The starting design is an 82-residue minibinder that rests two helices against a Burkholderiaceae transmembrane transcriptional regulator (an anti-sigma factor), possibly just one domain of it. All structures and binding effects here are computed, and none has been measured.

Target: MCAALAAGVIYTQQRAAAPSGLVDELVSSHVRAQISGRDIDVISSDQHTVKPWFNGRIDYAPPVVDLAASGFPLAGGRLDYVGHRRVAVLTYTHRKHVIDVYVFPDNDPAAGRPGPSLASDGYSVARWRDAGMMWWAVTDASPDSLTQLEAALRAKLQNGG

Starting design: PIDIELFFRLIEKAFRVLNTDGDEFKIEKILRYLRYLLRRFSRAGGNGRTRFPIRILRILIRIFERLLRRFRRRRRRRRRRR

In silico complex, binder last:
Amino acid sequence: MCAALAAGVIYTQQRAAAPSGLVDELVSSHVRAQISGRDIDVISSDQHTVKPWFNGRIDYAPPVVDLAASGFPLAGGRLDYVGHRRVAVLTYTHRKHVIDVYVFPDNDPAAGRPGPSLASDGYSVARWRDAGMMWWAVTDASPDSLTQLEAALRAKLQNGG
Amino acid sequence: PIDIELFFRLIEKAFRVLNTDGDEFKIEKILRYLRYLLRRFSRAGGNGRTRFPIRILRILIRIFERLLRRFRRRRRRRRRRR
């Protein structure tokens, strides 16, 4: 009797605590980096410096491109834990805003799915699939800024970077 | 779990902004952090361990909201003079 009630309470609490956790984790990763100041592990605007920095640090090769010509200069890269794995994070700036771009291998269970952009806790979140990766972008800038970033990234990757 | 260290880092950052010539953009950014952390602590339970941080976050939010309104009013007045 008591063991069954305790199990039921634990189960319902676990279900209530695990709604679309990926978006919450991504926003948490972004906010924690900004508040703590530990937001960039390799500080460089040069994609040829940032891209090889990931070698040996994660088990995939994220495409890294500078987007300064489109108004989104690359500020650097970092590793963070999202979805119980290490994930490459590419940090861009746009005017005064910081945009973190999380790059997952497309077939990773932690990667989530593409869909419309959304808002969470005053942050804009975009998600798309391209170049064998599942991409998430998080910022306090407008959703239009993320649409522009996505378009610039897709165009750059289509032209071979 | 509740990240109390991040809470104190945010409090420090908020006070630093309050002691400067206030950049409207920085005030907005701190306000977003405060609201985010308030939501996180409130979802974690609102129990005795989170009650005090939640009260502090609410107080700081009110302060920063007032400060933001002052900056927006001053900016509007400058534009009207031009």

On the binder's first helix, L6, L10 and K13 gather around target I35. On the second, F25 lies against target K96 and H97, Y33 against V31, Q34 and I35, and Y36 against V27, S28, V31 and D121. Binder R32 hydrogen-bonds to the backbone of target G122, and R39 pairs with target D24 and D121. Binder R9 and R40 sit near target R38 and R32, respectively.

Each design is built from, and compared with, the best so far, called the reference. Substitutions always refer to the binder.

## Design 1: Y33F

What happens when Y33F removes the tyrosine's hydroxyl?

Result: The substitution is expected to enhance affinity, and this design becomes the reference. The ring still lies against target V31, Q34 and I35, a largely nonpolar patch that may suit it better without the hydroxyl. Nearby, binder K29 gains a hydrogen bond to target Q34, Y36 reaches target Y123, and R39 bonds to the backbone of target D121.

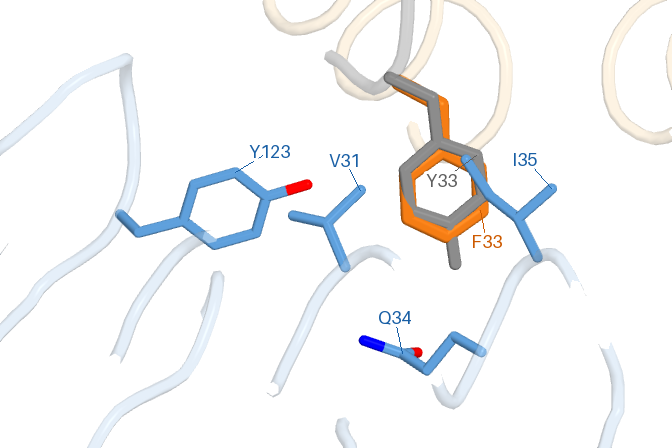
Y33F, with the old side chain gray, the new one orange, and target V31, Q34, I35 and Y123 blue. Here and below, any dashes link polar atoms that lie close in one sampled model; the text goes by what most predictions agree on, which may be fewer bonds.

## Design 2: F33L and Y36A

How does the binder fare when F33L and Y36A replace two rings with smaller side chains?

Result: The pair is expected to reduce affinity. L33 loses target Q34, while A36 keeps only target V31, giving up V27, D121 and Y123. The thinner packing probably outweighs new links from binder R40 and R43 to target S28 and D24.

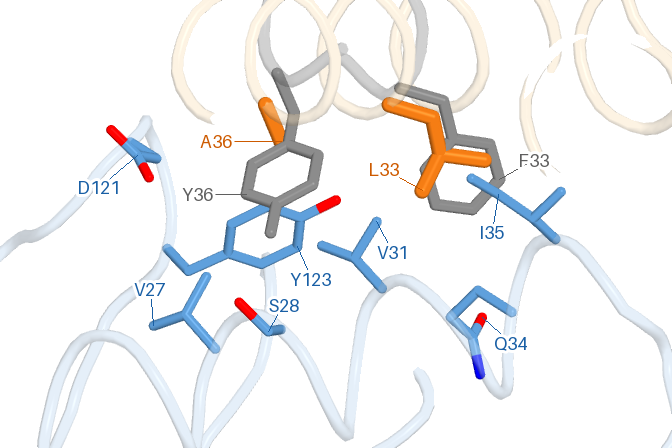
F33L and Y36A beside target V27, V31, Q34, I35, D121 and Y123.

## Design 3: F25L

What if F25L swaps a ring for a branched hydrophobic side chain?

Result: Reduced affinity is expected. Leucine still touches target K96 but misses H97, suggesting that it takes phenylalanine's broad, flat ring to cover both.

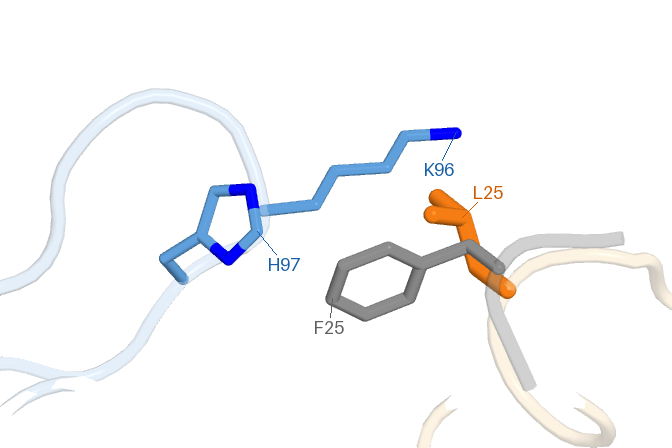
F25L beside target K96 and H97.

## Design 4: R39K

Does R39K, which keeps the positive charge, make a difference?

Result: Affinity is expected to stay about the same. Lysine retains the salt bridge to target D121 but drops the backbone hydrogen bond. Binder Y36 also loses target Y123, and R43 its bridge to D121. Charge seems to be what matters most at position 39.

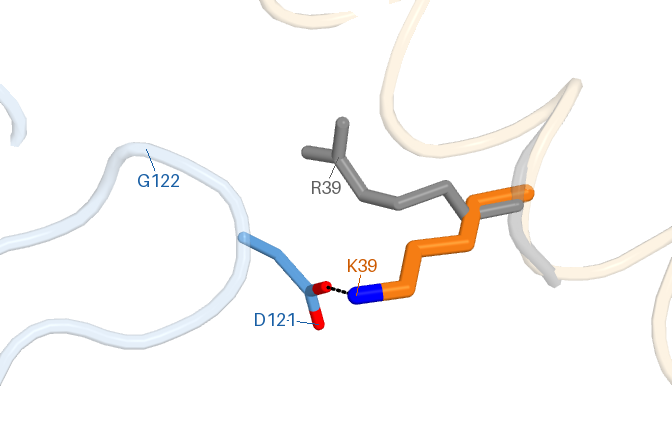
R39K beside target D121 and G122.

## Design 5: F25L and F33H

What comes of combining F25L with F33H, a smaller, polar ring?

Result: Together they are expected to reduce affinity. L25 again misses target H97. H33 keeps target I35 and hydrogen-bonds to Y123, but leaves V31 and Q34, and binder K29 loses its bond to Q34. Since F25L is unfavorable alone, histidine's share is unclear.

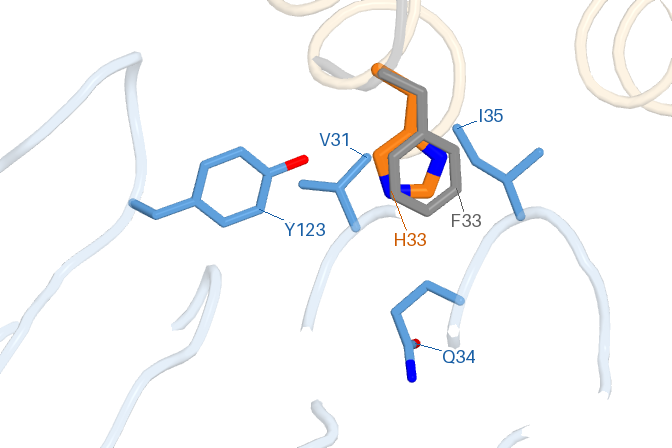
F33H beside target V31, Q34, I35 and Y123.

## Design 6: F33W

How does the larger ring of F33W sit?

Result: Little change in affinity is expected, so F33 stays. Tryptophan touches target Q34 and I35 but not V31, while binder K29 and Y36 lose their links to target Q34 and Y123. Its wider aromatic surface may compensate.

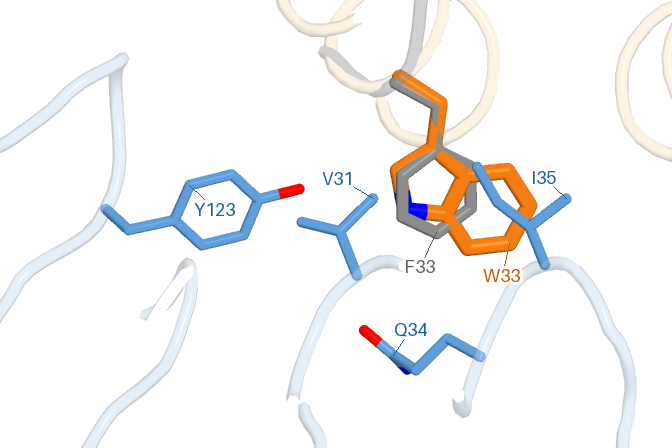
F33W beside target V31, Q34, I35 and Y123.

## Design 7: R9Y and F25D

What if R9Y removes a positive charge and F25D adds a negative one?

Result: This design is expected to reduce affinity. Y9 replaces the repulsion near target R38 with a hydrogen bond, and D25 forms a salt bridge with target K96. However, the packing against target K96 and H97 goes, as do hydrogen bonds to target S36 and Q34. A salt bridge, which competes with water, may be poor payment for a ring.

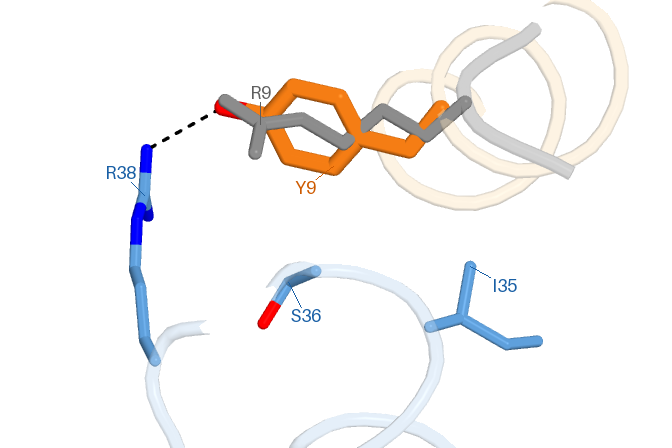
R9Y beside target I35, S36 and R38.

## Design 8: K29L and R39K

What do the nonpolar K29L and the conservative R39K do together?

Result: A large reduction in affinity is expected, with no reliable binding pose. Leucine cannot make K29's hydrogen bond to target Q34 or its salt bridge to target D140. R39K alone is neutral, which points to K29L, at least in this pairing.

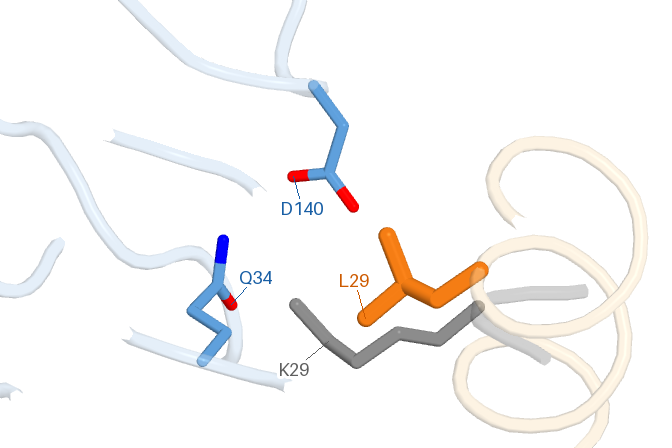
K29L laid onto the reference pose, near target Q34 and D140.

## Design 9: F25Q

What is the effect of a polar amide, introduced by F25Q?

Result: This single substitution is expected to reduce affinity sharply. The binder can no longer be placed with confidence, so there are no new contacts to inspect. Flexible glutamine probably cannot replace the ring against target K96 and H97.

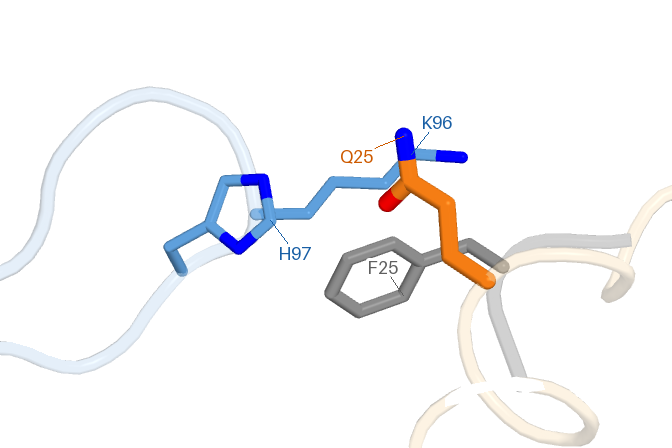
F25Q laid onto the reference pose, near target K96 and H97.

## Design 10: Y36N and R39M

How about Y36N, a small amide, with the uncharged R39M?

Result: Greatly reduced affinity is expected, and no dependable pose emerges. Asparagine is probably a poor match for target V27 and V31, and methionine cannot form a salt bridge with target D121. Either or both could be responsible.

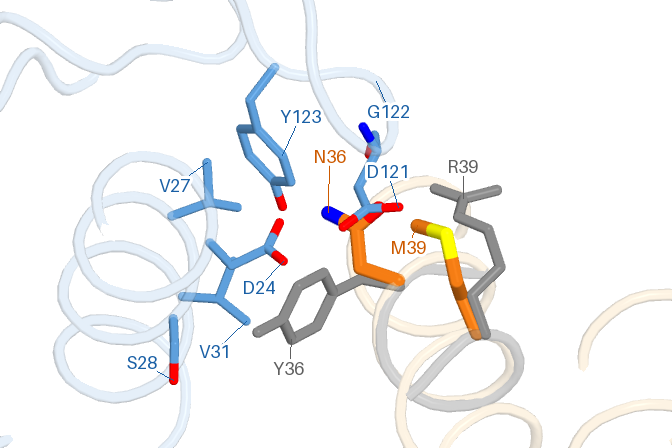
Y36N and R39M laid onto the reference pose, near target V27, V31, D121 and Y123.

## Design 11: R9N and F25M

What follows when R9N shortens one side chain and F25M makes another flexible?

Result: The combination is expected to reduce affinity greatly. N9 only grazes target I35 and S36, and M25 holds target K96 without H97. The binder shifts, and its R32 loses the bond to the backbone of target G122, perhaps because both helices loosen at once.

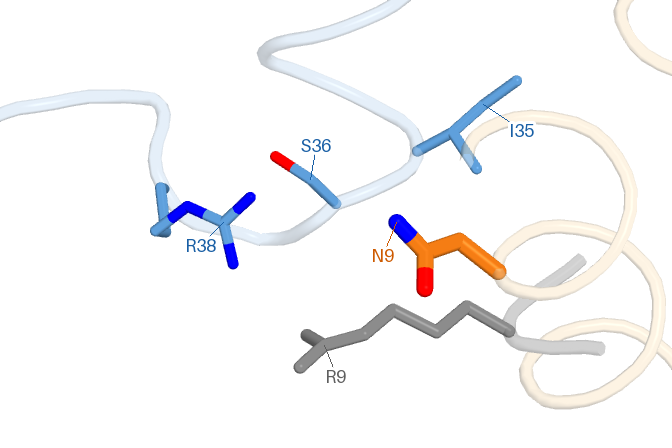
R9N beside target I35, S36 and R38.

## Design 12: K13Q and K29T

What if K13Q and K29T turn two lysines into neutral polar residues?

Result: Expected affinity falls steeply, and the pose becomes uncertain. In the reference, K13 rests on target I35, and K29 reaches target Q34 and D140. Threonine is short and uncharged, so the outcome echoes design 8, though K13Q may contribute.

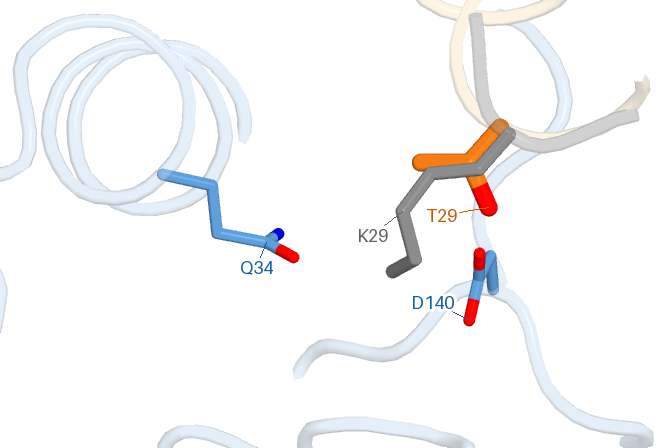
K29T laid onto the reference pose, near target Q34 and D140.

## Design 13: F25S and R43K

How do the small, polar F25S and the charge-preserving R43K fare?

Result: They are expected to reduce affinity severely, leaving no trustworthy pose. Serine is probably too small to span target K96 and H97, consistent with other replacements of F25. R43K may also disturb a salt bridge to target D121.

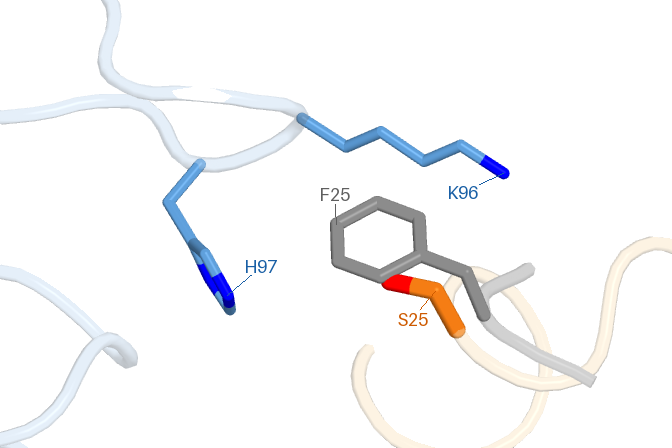
F25S laid onto the reference pose, near target K96 and H97.

## Design 14: K29E and R43K

What does the charge reversal K29E do alongside R43K?

Result: The expected effect is reduced affinity. E29 faces target D140 with a like charge, K43 makes no lasting contact, and binder R32 loses its bond to target G122. The contacts do not explain why this is milder than the designs with a neutral residue at 29.

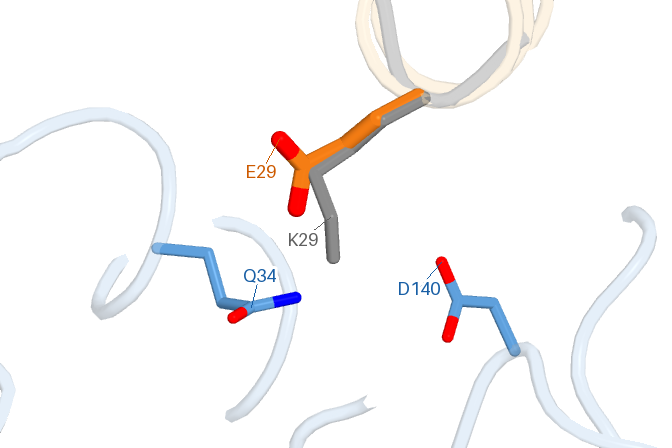
K29E beside target Q34 and D140.

## Design 15: F33I and Y36T

What happens when F33I and Y36T install side chains that branch near the backbone?

Result: The pair is expected to reduce affinity greatly. I33 keeps only target I35 and T36 only target D121, so neither covers V27 or V31. New polar links from binder R40 to target D24 and S28 apparently cannot make up for that.

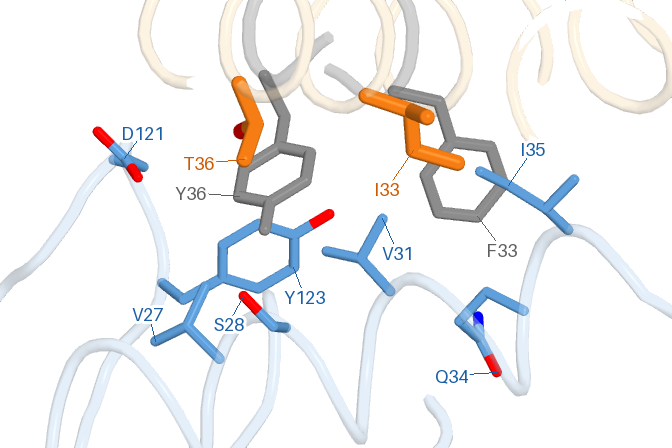
F33I and Y36T beside target V27, V31, Q34, I35 and D121.

## Design 16: L6I

Does moving a methyl branch with L6I matter?

Result: The substitution is expected to leave affinity essentially unchanged. Isoleucine offers similar nonpolar bulk to the same partners, target R32 and I35. The reference keeps L6.

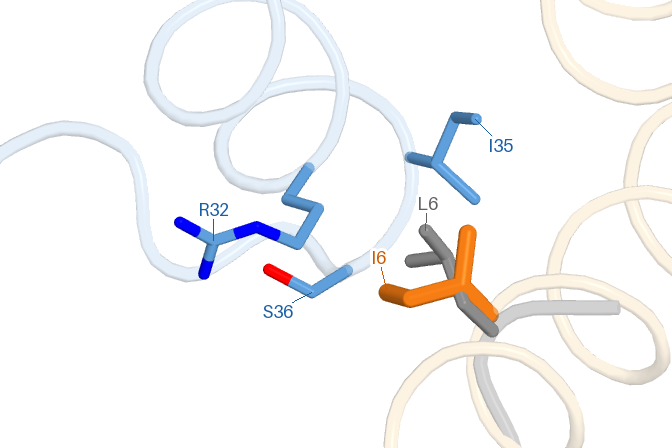
L6I beside target R32, I35 and S36.

## Design 17: Y36V and R40E

What comes of the compact Y36V combined with the charge reversal R40E?

Result: Enhanced affinity is expected, and both substitutions join Y33F in the new reference. Unlike alanine or threonine in earlier designs, valine keeps target V27, V31, D121 and Y123. Where R40 only brushed target S28, E40 hydrogen-bonds to it and forms a salt bridge with target R32.

Binder R39 moves its backbone bond from target D121 to D24, while K29 loses its bond to target Q34 and R43 its bridge to D121. Better charge matching with preserved packing is a plausible explanation, but neither substitution is tested alone.

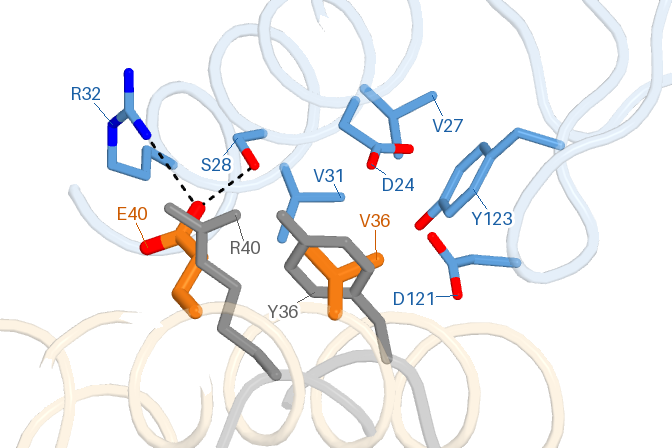
Y36V and R40E beside target V27, S28, V31, R32, D121 and Y123.

## Design 18: L6I and R39K

How do L6I and R39K behave together in this reference?

Result: No appreciable change in affinity is expected, and neither is kept. I6 loses target R32 but holds I35 and S36. K39 gives up arginine's packing and hydrogen bonds yet retains salt bridges to target D24 and D121, again suggesting that charge matters most. Binder K29 regains its bond to target Q34.

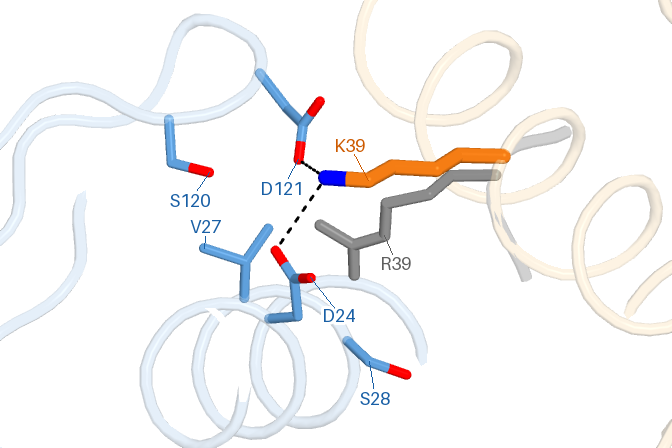
R39K beside target D24, S28 and D121.

## What the target wants

The best design overall is design 17, carrying Y33F, Y36V and R40E. It has a confidently modelled interface and is expected to bind far better than the start.

Final design: PIDIELFFRLIEKAFRVLNTDGDEFKIEKILRFLRVLLREFSRAGGNGRTRFPIRILRILIRIFERLLRRFRRRRRRRRRRR

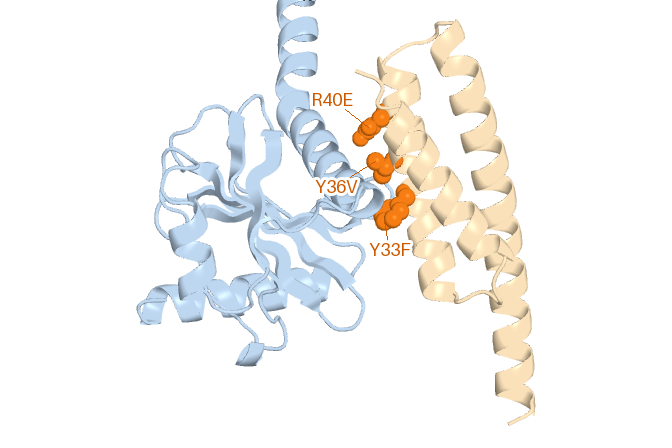
The final complex, with the target pale blue, the binder pale orange, and Y33F, Y36V and R40E as orange spheres.

The predictions favor nonpolar cover for the target helix bearing V27, V31 and I35. That means phenylalanine or tryptophan at binder position 33, and a side chain at 36 that reaches both target valines, as valine does alongside E40. Leucine or isoleucine serves at 6. Phenylalanine is preferred at 25, where it spans target K96 and H97; every design replacing it fares worse.

Around this core, the predictions favor complementary charges: arginine or lysine at binder position 39 facing target D24 and D121, and glutamate at 40, tested only with V36, facing target R32. Binder K29 also appears worth keeping, since every design changing it loses ground, although it is not among the final design's main contacts.

They disfavor small or polar replacements at 25 and polar ones at 36, as well as shrinking 33 and 36 together. Where such packing is lost, new hydrogen bonds and salt bridges do not restore the predicted affinity.